# Fitting a nanobody to a helical face of a DUF4376 protein

A helical surface that mixes alanines, larger hydrophobic residues and polar groups poses a chemical problem: a binder must cover the nonpolar patches without leaving buried polar atoms unpaired. Here that surface belongs to a DUF4376 domain-containing protein from Marinobacter, and the binder is a nanobody. All structures are computed, so every effect on binding is a prediction rather than a measurement.

Target sequence: MKRSLQLNPDNRPATWAQIRERRDAHETAPIATAFGTFDCDPRSDARMAGSIELFDSLPTLQEGKLIWKRADNSFIQLTKAELEQVYAEVKTNRAARGAILHVKAEQFRQMSPAPTPAQLADLSFWLEE

Starting nanobody: QVQLQESGGGLVQAGGSLRLSCAVSGSKSSSYVYGWYRQAPGKQREFVASITYTGDTIYRDSVKGRFTISRDNAKNTVYLQMNSLKPEDTAVYYCNAFRFVKTKNGEVVYYWGQGTQVTVSS

The two are predicted to dock like this:
């Protein structure tokens, strides 16, 4: 059997809808910071912002630190200042990644052939130049 | 690799203005994000502002409306215009750059300048 004529669906060029869908999925993927990688979906963002706003009133503080679960399911203890820094980095790095993803989506739309769905599933593919 | 050199710091009275400059050299990638951080004595380094390669900007809430980050691609320079300065803005200001590396999670690499002192007297 020299070569199969059967095409793998994941090897066909992606449609614009598939490109957009993967762009949007990557936009809220966990984001790296100096303190590790954190969830950055809207619910996680709201929880972090709320924890900062009410930090000094939180009943679960232990010696001025809040325990936070990172995206890899590890735990980190953060002071208020450290949590503020994490949140600033999450917002900044997510916005920067989002800008890259939107520019890349338009570039992929113009390609002939467009990238495959398997390539688009790999976040690093979107972040390379 | 990118190299960053800050300038423009100094002593200024409250209500005054300064413009910080960050000369960028060695850059090979359009995906670098540039920004400014600051560190006051005895405090953690804190985010001030950032600008992406597409020109999107993000500011720390306490400086929004007073500080403006910009870049001049022809001069490979990033600026921080600081208006209505307060004594609380006194710090060493660091230019930084970061890029995402080719990893599963899009890890970041940070590069830092040496810093420039800003002192705001009351």
């Amino acid at each position: 059997m020299k070569r199969s004529l059967q095409l793998n669906p994941d090897n066909r060029p992606a449609t614009w809808a598939q490109i957009r869908e993967r762009r949007d999925a990557h936009e809220t993927a966990p984001i790296a910071t100096a303190f590790g990688t954190f969830d950055c979906d809207p619910r996680s963002d709201a929880r972090m912002a709320g924890s900062i706003e009410l930090f000094d009133s939180l009943p679960t503080l232990q010696e001025g630190k809040l325990i936070w679960k990172r995206a890899d399911n590890s735990f980190i203890q953060l002071t208020k200042a450290e949590l503020e820094q994490v949140y600033a980095e999450v917002k900044t790095n997510r916005a920067a990644r989002g800008a890259i993803l939107h520019v890349k989506a338009e570039q992929f739309r113009q390609m002939s052939p467009a990238p495959t769905p398997a390539q688009l599933a790999d976040l690093s593919f979107w972040l390379e130049e | 690799q990118v190299q960053l050199q800050e300038s423009g710091g100094g002593l200024v009275q409250a209500g005054g203005s300064l413009r910080l400059s960050c000369a960028v050299s060695g850059s090979k990638s359009s995906s670098y994000v540039y920004g400014w951080y600051r560190q006051a004595p005895g405090k953690q380094r804190e985010f001030v502002a950032s600008i992406t390669y597409t020109g999107d900007t993000i500011y720390r809430d306490s400086v929004k409306g007073r500080f403006t980050i910009s870049r001049d691609n022809a001069k490979n320079t990033v600026y921080l215009q600081m208006n209505s300065l307060k004594p609380e803005d006194t710090a060493v200001y660091y230019c930084n750059a970061f890029r995402f590396v080719k990893t599963k999670n899009g890890e970041v690499v940070y590069y830092w300048g040496q810093g420039t002192q800003v002192t705001v007297s009351s």

Numbering is sequential along each chain, not by an antibody scheme. Each candidate is compared with the parent sequence, the best design so far.

## Phe100 to Leu, Thr103 to Ile, Asn105 to Tyr

In the binder's CDR3 loop, Phe100 rests against target Ile31, Asn93, Ala96, Arg97, Ile100 and Leu127. Thr103 and Asn105 only graze target Ser124 and Leu123, respectively.

Predicted binding is much weaker, and no reliable pose emerges. Losing the well-surrounded ring is a plausible cause, but the three mutations cannot be separated.

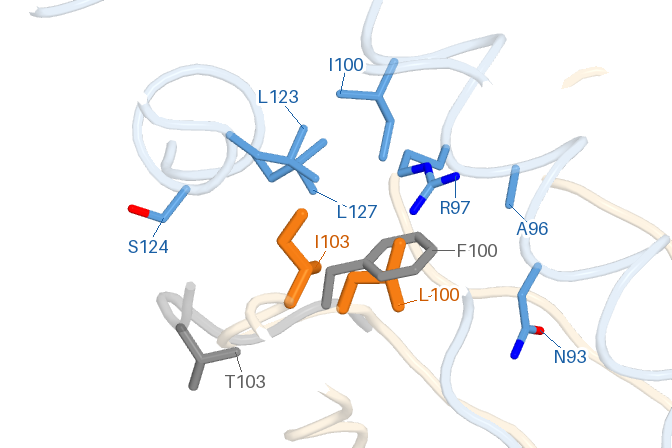
Phe100 to Leu and Thr103 to Ile, with old side chains gray, new ones orange and target residues, including Arg97, Ser124 and Leu127, blue. Each close-up shows one of several predicted models, with close polar atoms joined by dashes; only those that persist from model to model count as bonds in the text.

## Ser31 to Asp, Val33 to Tyr, Val101 to Ile

In CDR1, Ser31 brushes target Ile100 and Glu129, while Val33 lies against target Ala96. Val101 in CDR3 just reaches target Leu127.

The combination is predicted to be damaging. The model cannot place this binder reliably, so repulsion from target Glu129 and crowding by the tyrosine remain conjectures.

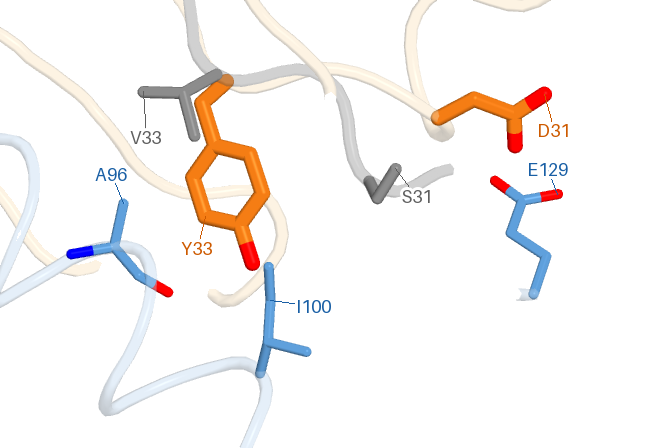
Val33 to Tyr and Ser31 to Asp, overlaid on the parent pose near target Ala96, Ile100 and Glu129.

## Thr52 to Val, Asp56 to Glu, Lys104 to Ser

In CDR2, Thr52 contacts target Ala96, and Asp56 has no steady partner. Lys104 in CDR3 skims target Leu123.

Predicted binding is much stronger, and this candidate becomes the parent sequence. Val52 covers target Ala95 and Ala96, while Glu56 and Ser104 make only glancing contacts. New hydrogen bonds join binder Tyr37 to target Glu89 and binder Tyr53 to the backbone of target Ala96. Replacing a hydroxyl with a methyl probably suits the alanines, although no mutation is tested alone.

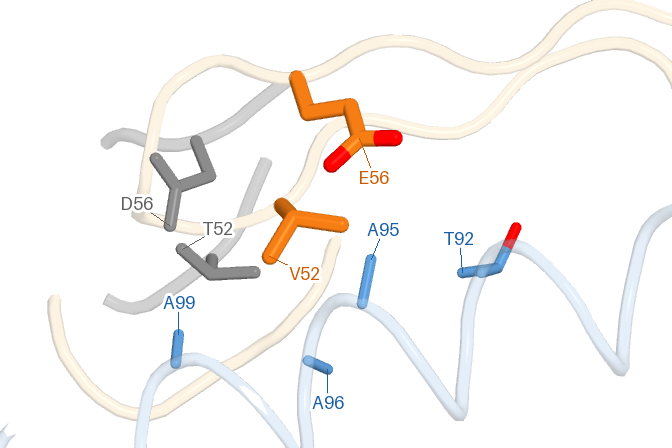
Thr52 to Val and Asp56 to Glu beside target Thr92, Ala95, Ala96 and Ala99.

## Val52 to Phe

The CDR2 valine covering target Ala95 and Ala96 becomes aromatic.

This mutation is predicted to be severely damaging. The binder shifts, placing Phe52 against target Gln85, Ala88, Glu89 and Thr92, and binder Tyr37 and Ser50 lose their hydrogen bonds. The space over the alanines seems too shallow for a ring.

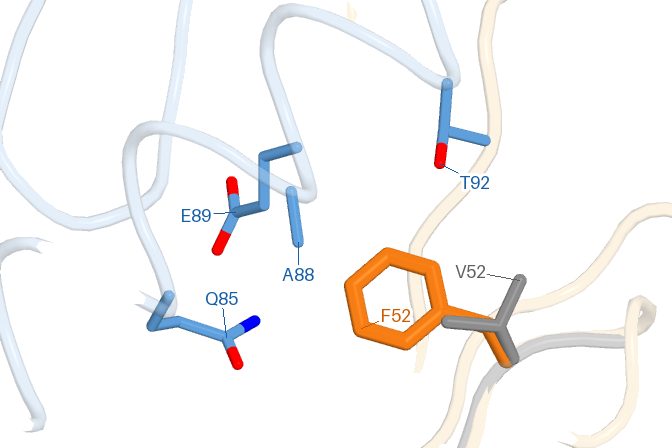
Val52 to Phe near target Gln85, Ala88, Glu89 and Thr92, with the parent overlaid on the new pose.

## Thr54 to Asn, Val101 to Phe, Asn105 to Gln

Thr54 in CDR2 lightly touches target Ala99. In CDR3, Val101 and Asn105 graze target Leu127 and Leu123, respectively.

The set is predicted to be tolerated, but is not carried forward. All three contacts stay marginal, which may explain the indifference. Binder Thr103 gains a backbone hydrogen bond with target Ser124, while binder Tyr53 loses its bond to target Ala96.

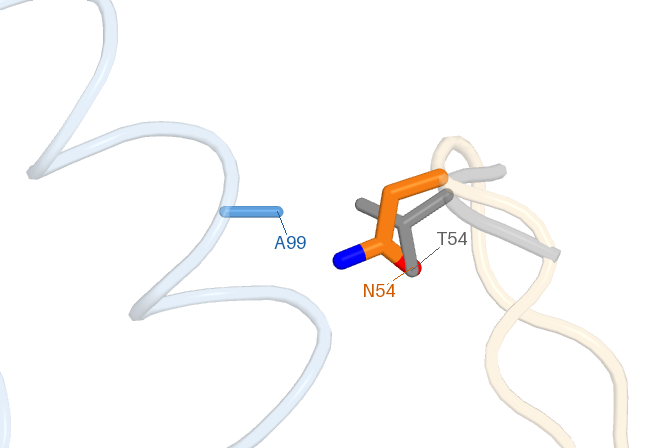
Thr54 to Asn beside target Ala99.

## Phe100 to Tyr

This mutation adds a hydroxyl to the CDR3 ring nestled among target Asn93, Ala96, Arg97, Ile100 and Leu127.

Predicted binding is far weaker. Tyr100 hydrogen-bonds to the backbone of target Asn93 but no longer packs against target Ala96 or Ile100. The new bond apparently cannot repay the lost nonpolar fit.

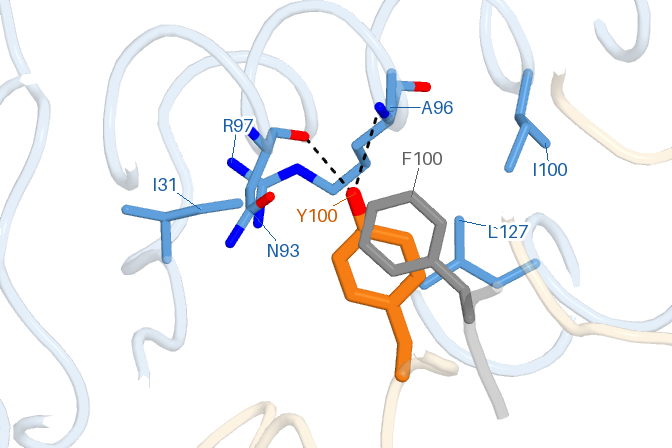
Phe100 to Tyr among target Asn93, Ala96, Arg97, Ile100 and Leu127.

## Phe98 to Lys

Phe98 in CDR3 lies across target Thr92 and Asn93.

Lysine here is predicted to be highly damaging. It hydrogen-bonds to target Asn93, but the pose moves and binder Tyr37 and Ser50 lose their bonds. Even these polar target residues seem better served by a broad ring than by a flexible, charged chain.

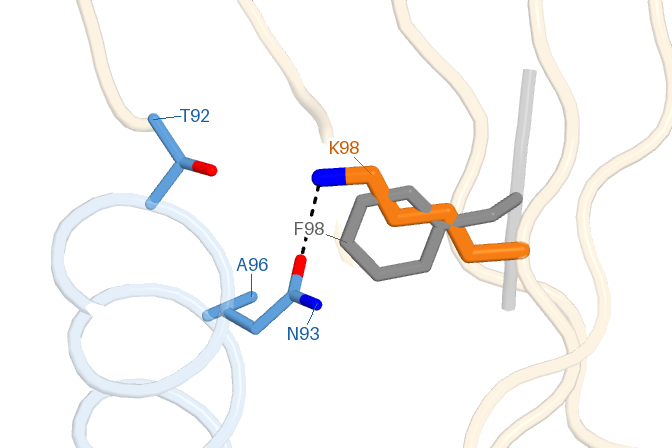
Phe98 to Lys beside target Thr92, Asn93 and Ala96.

## Asn105 to Trp

Asn105 in CDR3 makes only slight contact with target Leu123.

The mutation is predicted to be advantageous and joins the parent sequence. Trp105 packs against target His26, Arg97, Ile100, Leu101, Leu123 and Leu127, hydrogen-bonding to His26 and, through its own backbone, to Arg97. Binder Gly106 gains a backbone bond with target Ala32, although binder Phe98 releases target Asn93 and binder Lys102 releases target Glu128. The indole probably fills a largely hydrophobic recess while supplying a hydrogen bond donor. The earlier tyrosine here came with other mutations, so it cannot show whether a smaller ring would serve.

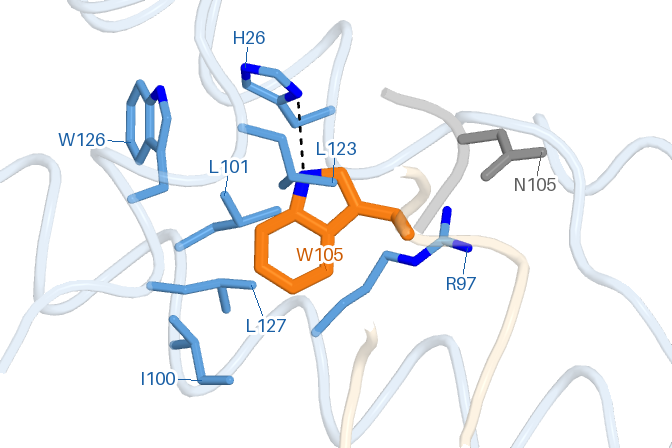
Asn105 to Trp among target His26, Arg97, Leu101, Leu123 and Leu127, with the preceding binder overlaid on the new pose.

## Phe98 to Leu

Binder Phe98, now resting on target Thr92, becomes a smaller nonpolar residue.

With leucine, predicted binding is much weaker. Leu98 scarcely reaches target Asn93, and binder Tyr53, Phe100 and Trp105 each lose some packing. Taken with the lysine result, this suggests that the ring's size and shape matter beyond hydrophobicity.

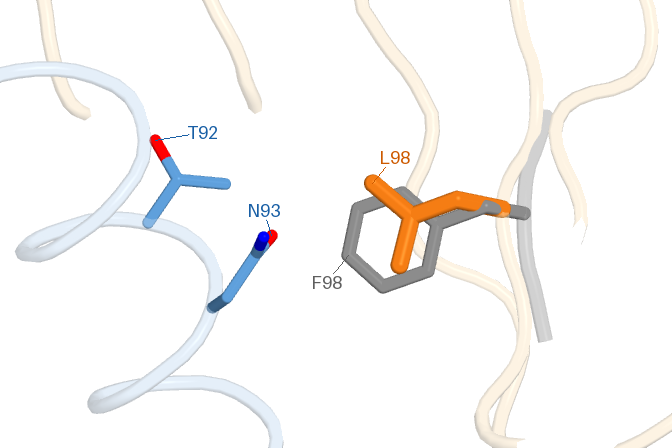
Phe98 to Leu beside target Thr92 and Asn93.

## Lys102 to Arg

Lys102 in CDR3 leans on target Ser124.

Predicted binding is essentially unchanged, and the parent sequence keeps lysine. Arginine makes the same contact, as seems reasonable for another long, positive side chain.

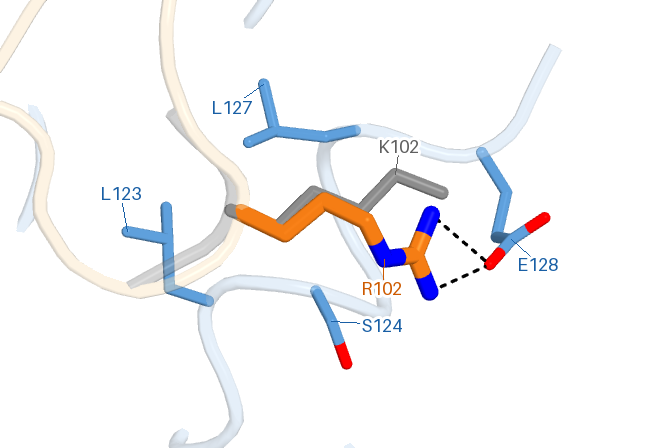
Lys102 to Arg near target Leu123, Ser124, Leu127 and Glu128.

## Ser29 to Asn

Ser29 in CDR1 hydrogen-bonds to target Glu129.

Asparagine is predicted to be tolerated, though it is not retained. It finds no steady partner, so the original bond, made to the last residue of the target chain, probably contributes little.

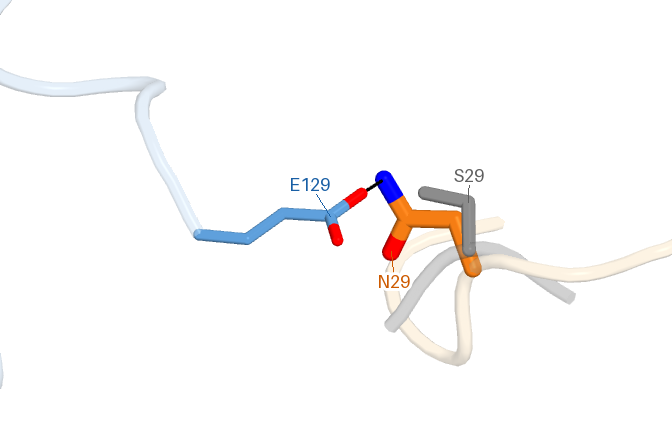
Ser29 to Asn near target Glu129.

## Glu56 to Met, Ile58 to Asp, Trp105 to Gln

In CDR2, Glu56 brushes target Ala95, and Ile58 covers target Ala88, Lys91 and Thr92. Binder Trp105 occupies the recess beside target His26.

Together these mutations are predicted to be very damaging, leaving no dependable pose. Removing the indole and putting a charge at a packing position could both contribute.

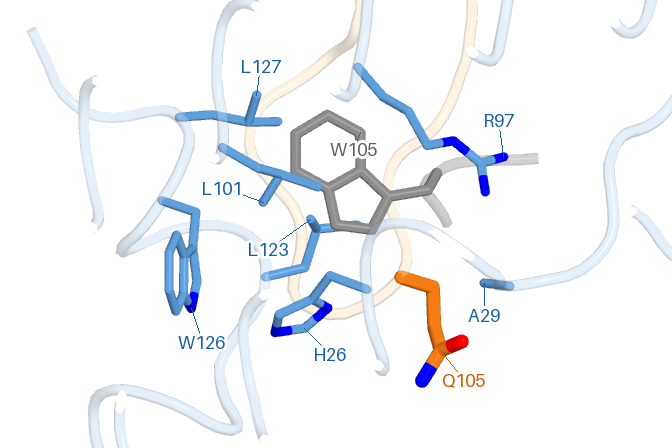
Trp105 to Gln, overlaid on the parent pose among target His26, Arg97, Leu101, Leu123 and Leu127.

## Tyr53 to Ile

Tyr53 in CDR2 contacts target Ala96, Ala99 and Ile100 and hydrogen-bonds to the Ala96 backbone.

Predicted binding stays about the same, so tyrosine remains. Ile53 only grazes target Ala99, against which binder Thr54 now packs. The contacts do not explain why so much loss costs so little.

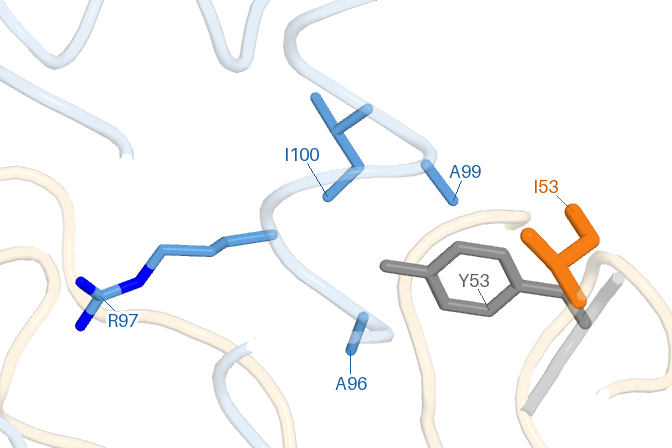
Tyr53 to Ile beside target Ala96, Arg97, Ala99 and Ile100.

## Ser50 to Tyr

Ser50 in CDR2 sits against target Thr92 and hydrogen-bonds to it.

For this candidate, predicted binding is far weaker. Tyr50 still touches target Thr92 but bonds to target Asn93. The pose shifts, separating framework Tyr37 from target Glu89 and framework Phe47 from target Gln85 and Ala88. The original arrangement probably lacks room for the ring.

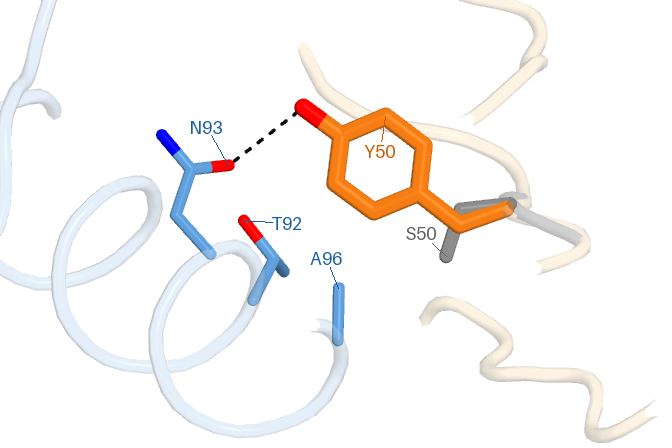
Ser50 to Tyr near target Thr92, Asn93 and Ala96, with the parent overlaid on the new pose.

## Ile58 to Gln

Binder Ile58 presents a branched hydrocarbon to target Ala88, Lys91 and Thr92.

Glutamine is predicted to be strongly damaging. It contacts target Ala95 instead, and the hydrogen bonds of binder Tyr37 and Ser50 disappear. This patch likely prefers a nonpolar partner, consistent with the earlier candidate carrying aspartate here.

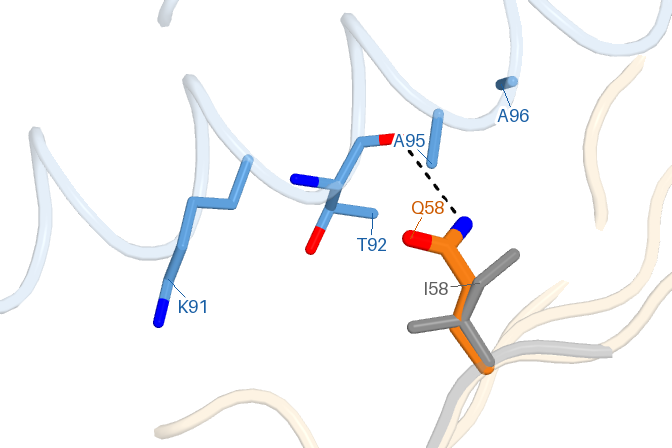
Ile58 to Gln near target Lys91, Thr92, Ala95 and Ala96, with the parent overlaid on the new pose.

## The resulting design

The best design carries Thr52 to Val, Asp56 to Glu, Lys104 to Ser and Asn105 to Trp. Its interface is modeled confidently, and its predicted binding is much stronger than that of the starting nanobody.

Final sequence: QVQLQESGGGLVQAGGSLRLSCAVSGSKSSSYVYGWYRQAPGKQREFVASIVYTGETIYRDSVKGRFTISRDNAKNTVYLQMNSLKPEDTAVYYCNAFRFVKTSWGEVVYYWGQGTQVTVSS

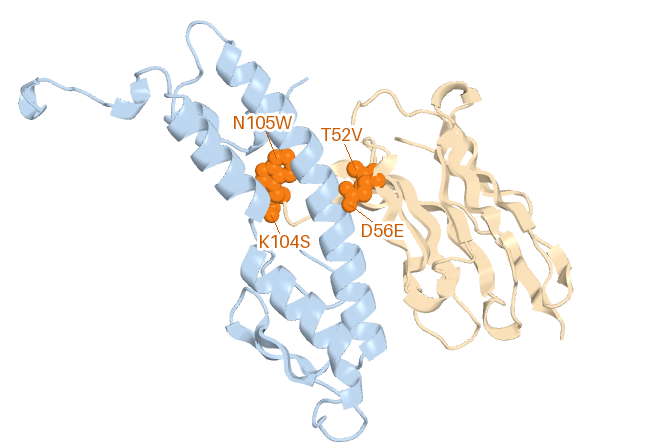
The final complex, with the target pale blue, the binder pale orange and side chains that differ from the start as orange spheres.

## What this target wants from a binder

The predictions favor aromatic anchors in CDR3: Phe98 over target Thr92, Phe100 against target Ala96 and Ile100, and Trp105 in the recess by target His26. In CDR2 they favor a small hydrogen-bonding residue at 50 and compact nonpolar ones at 52 and 58. The bond from framework Tyr37 to target Glu89 accompanies this arrangement. Binder positions 29, 53 and 102 appear more forgiving.

The predictions argue against bulky rings at binder positions 50 and 52, a polar residue at 58, removal of the ring at 98 and an added hydroxyl at 100. On this surface, a new hydrogen bond is not expected to compensate for disturbed packing.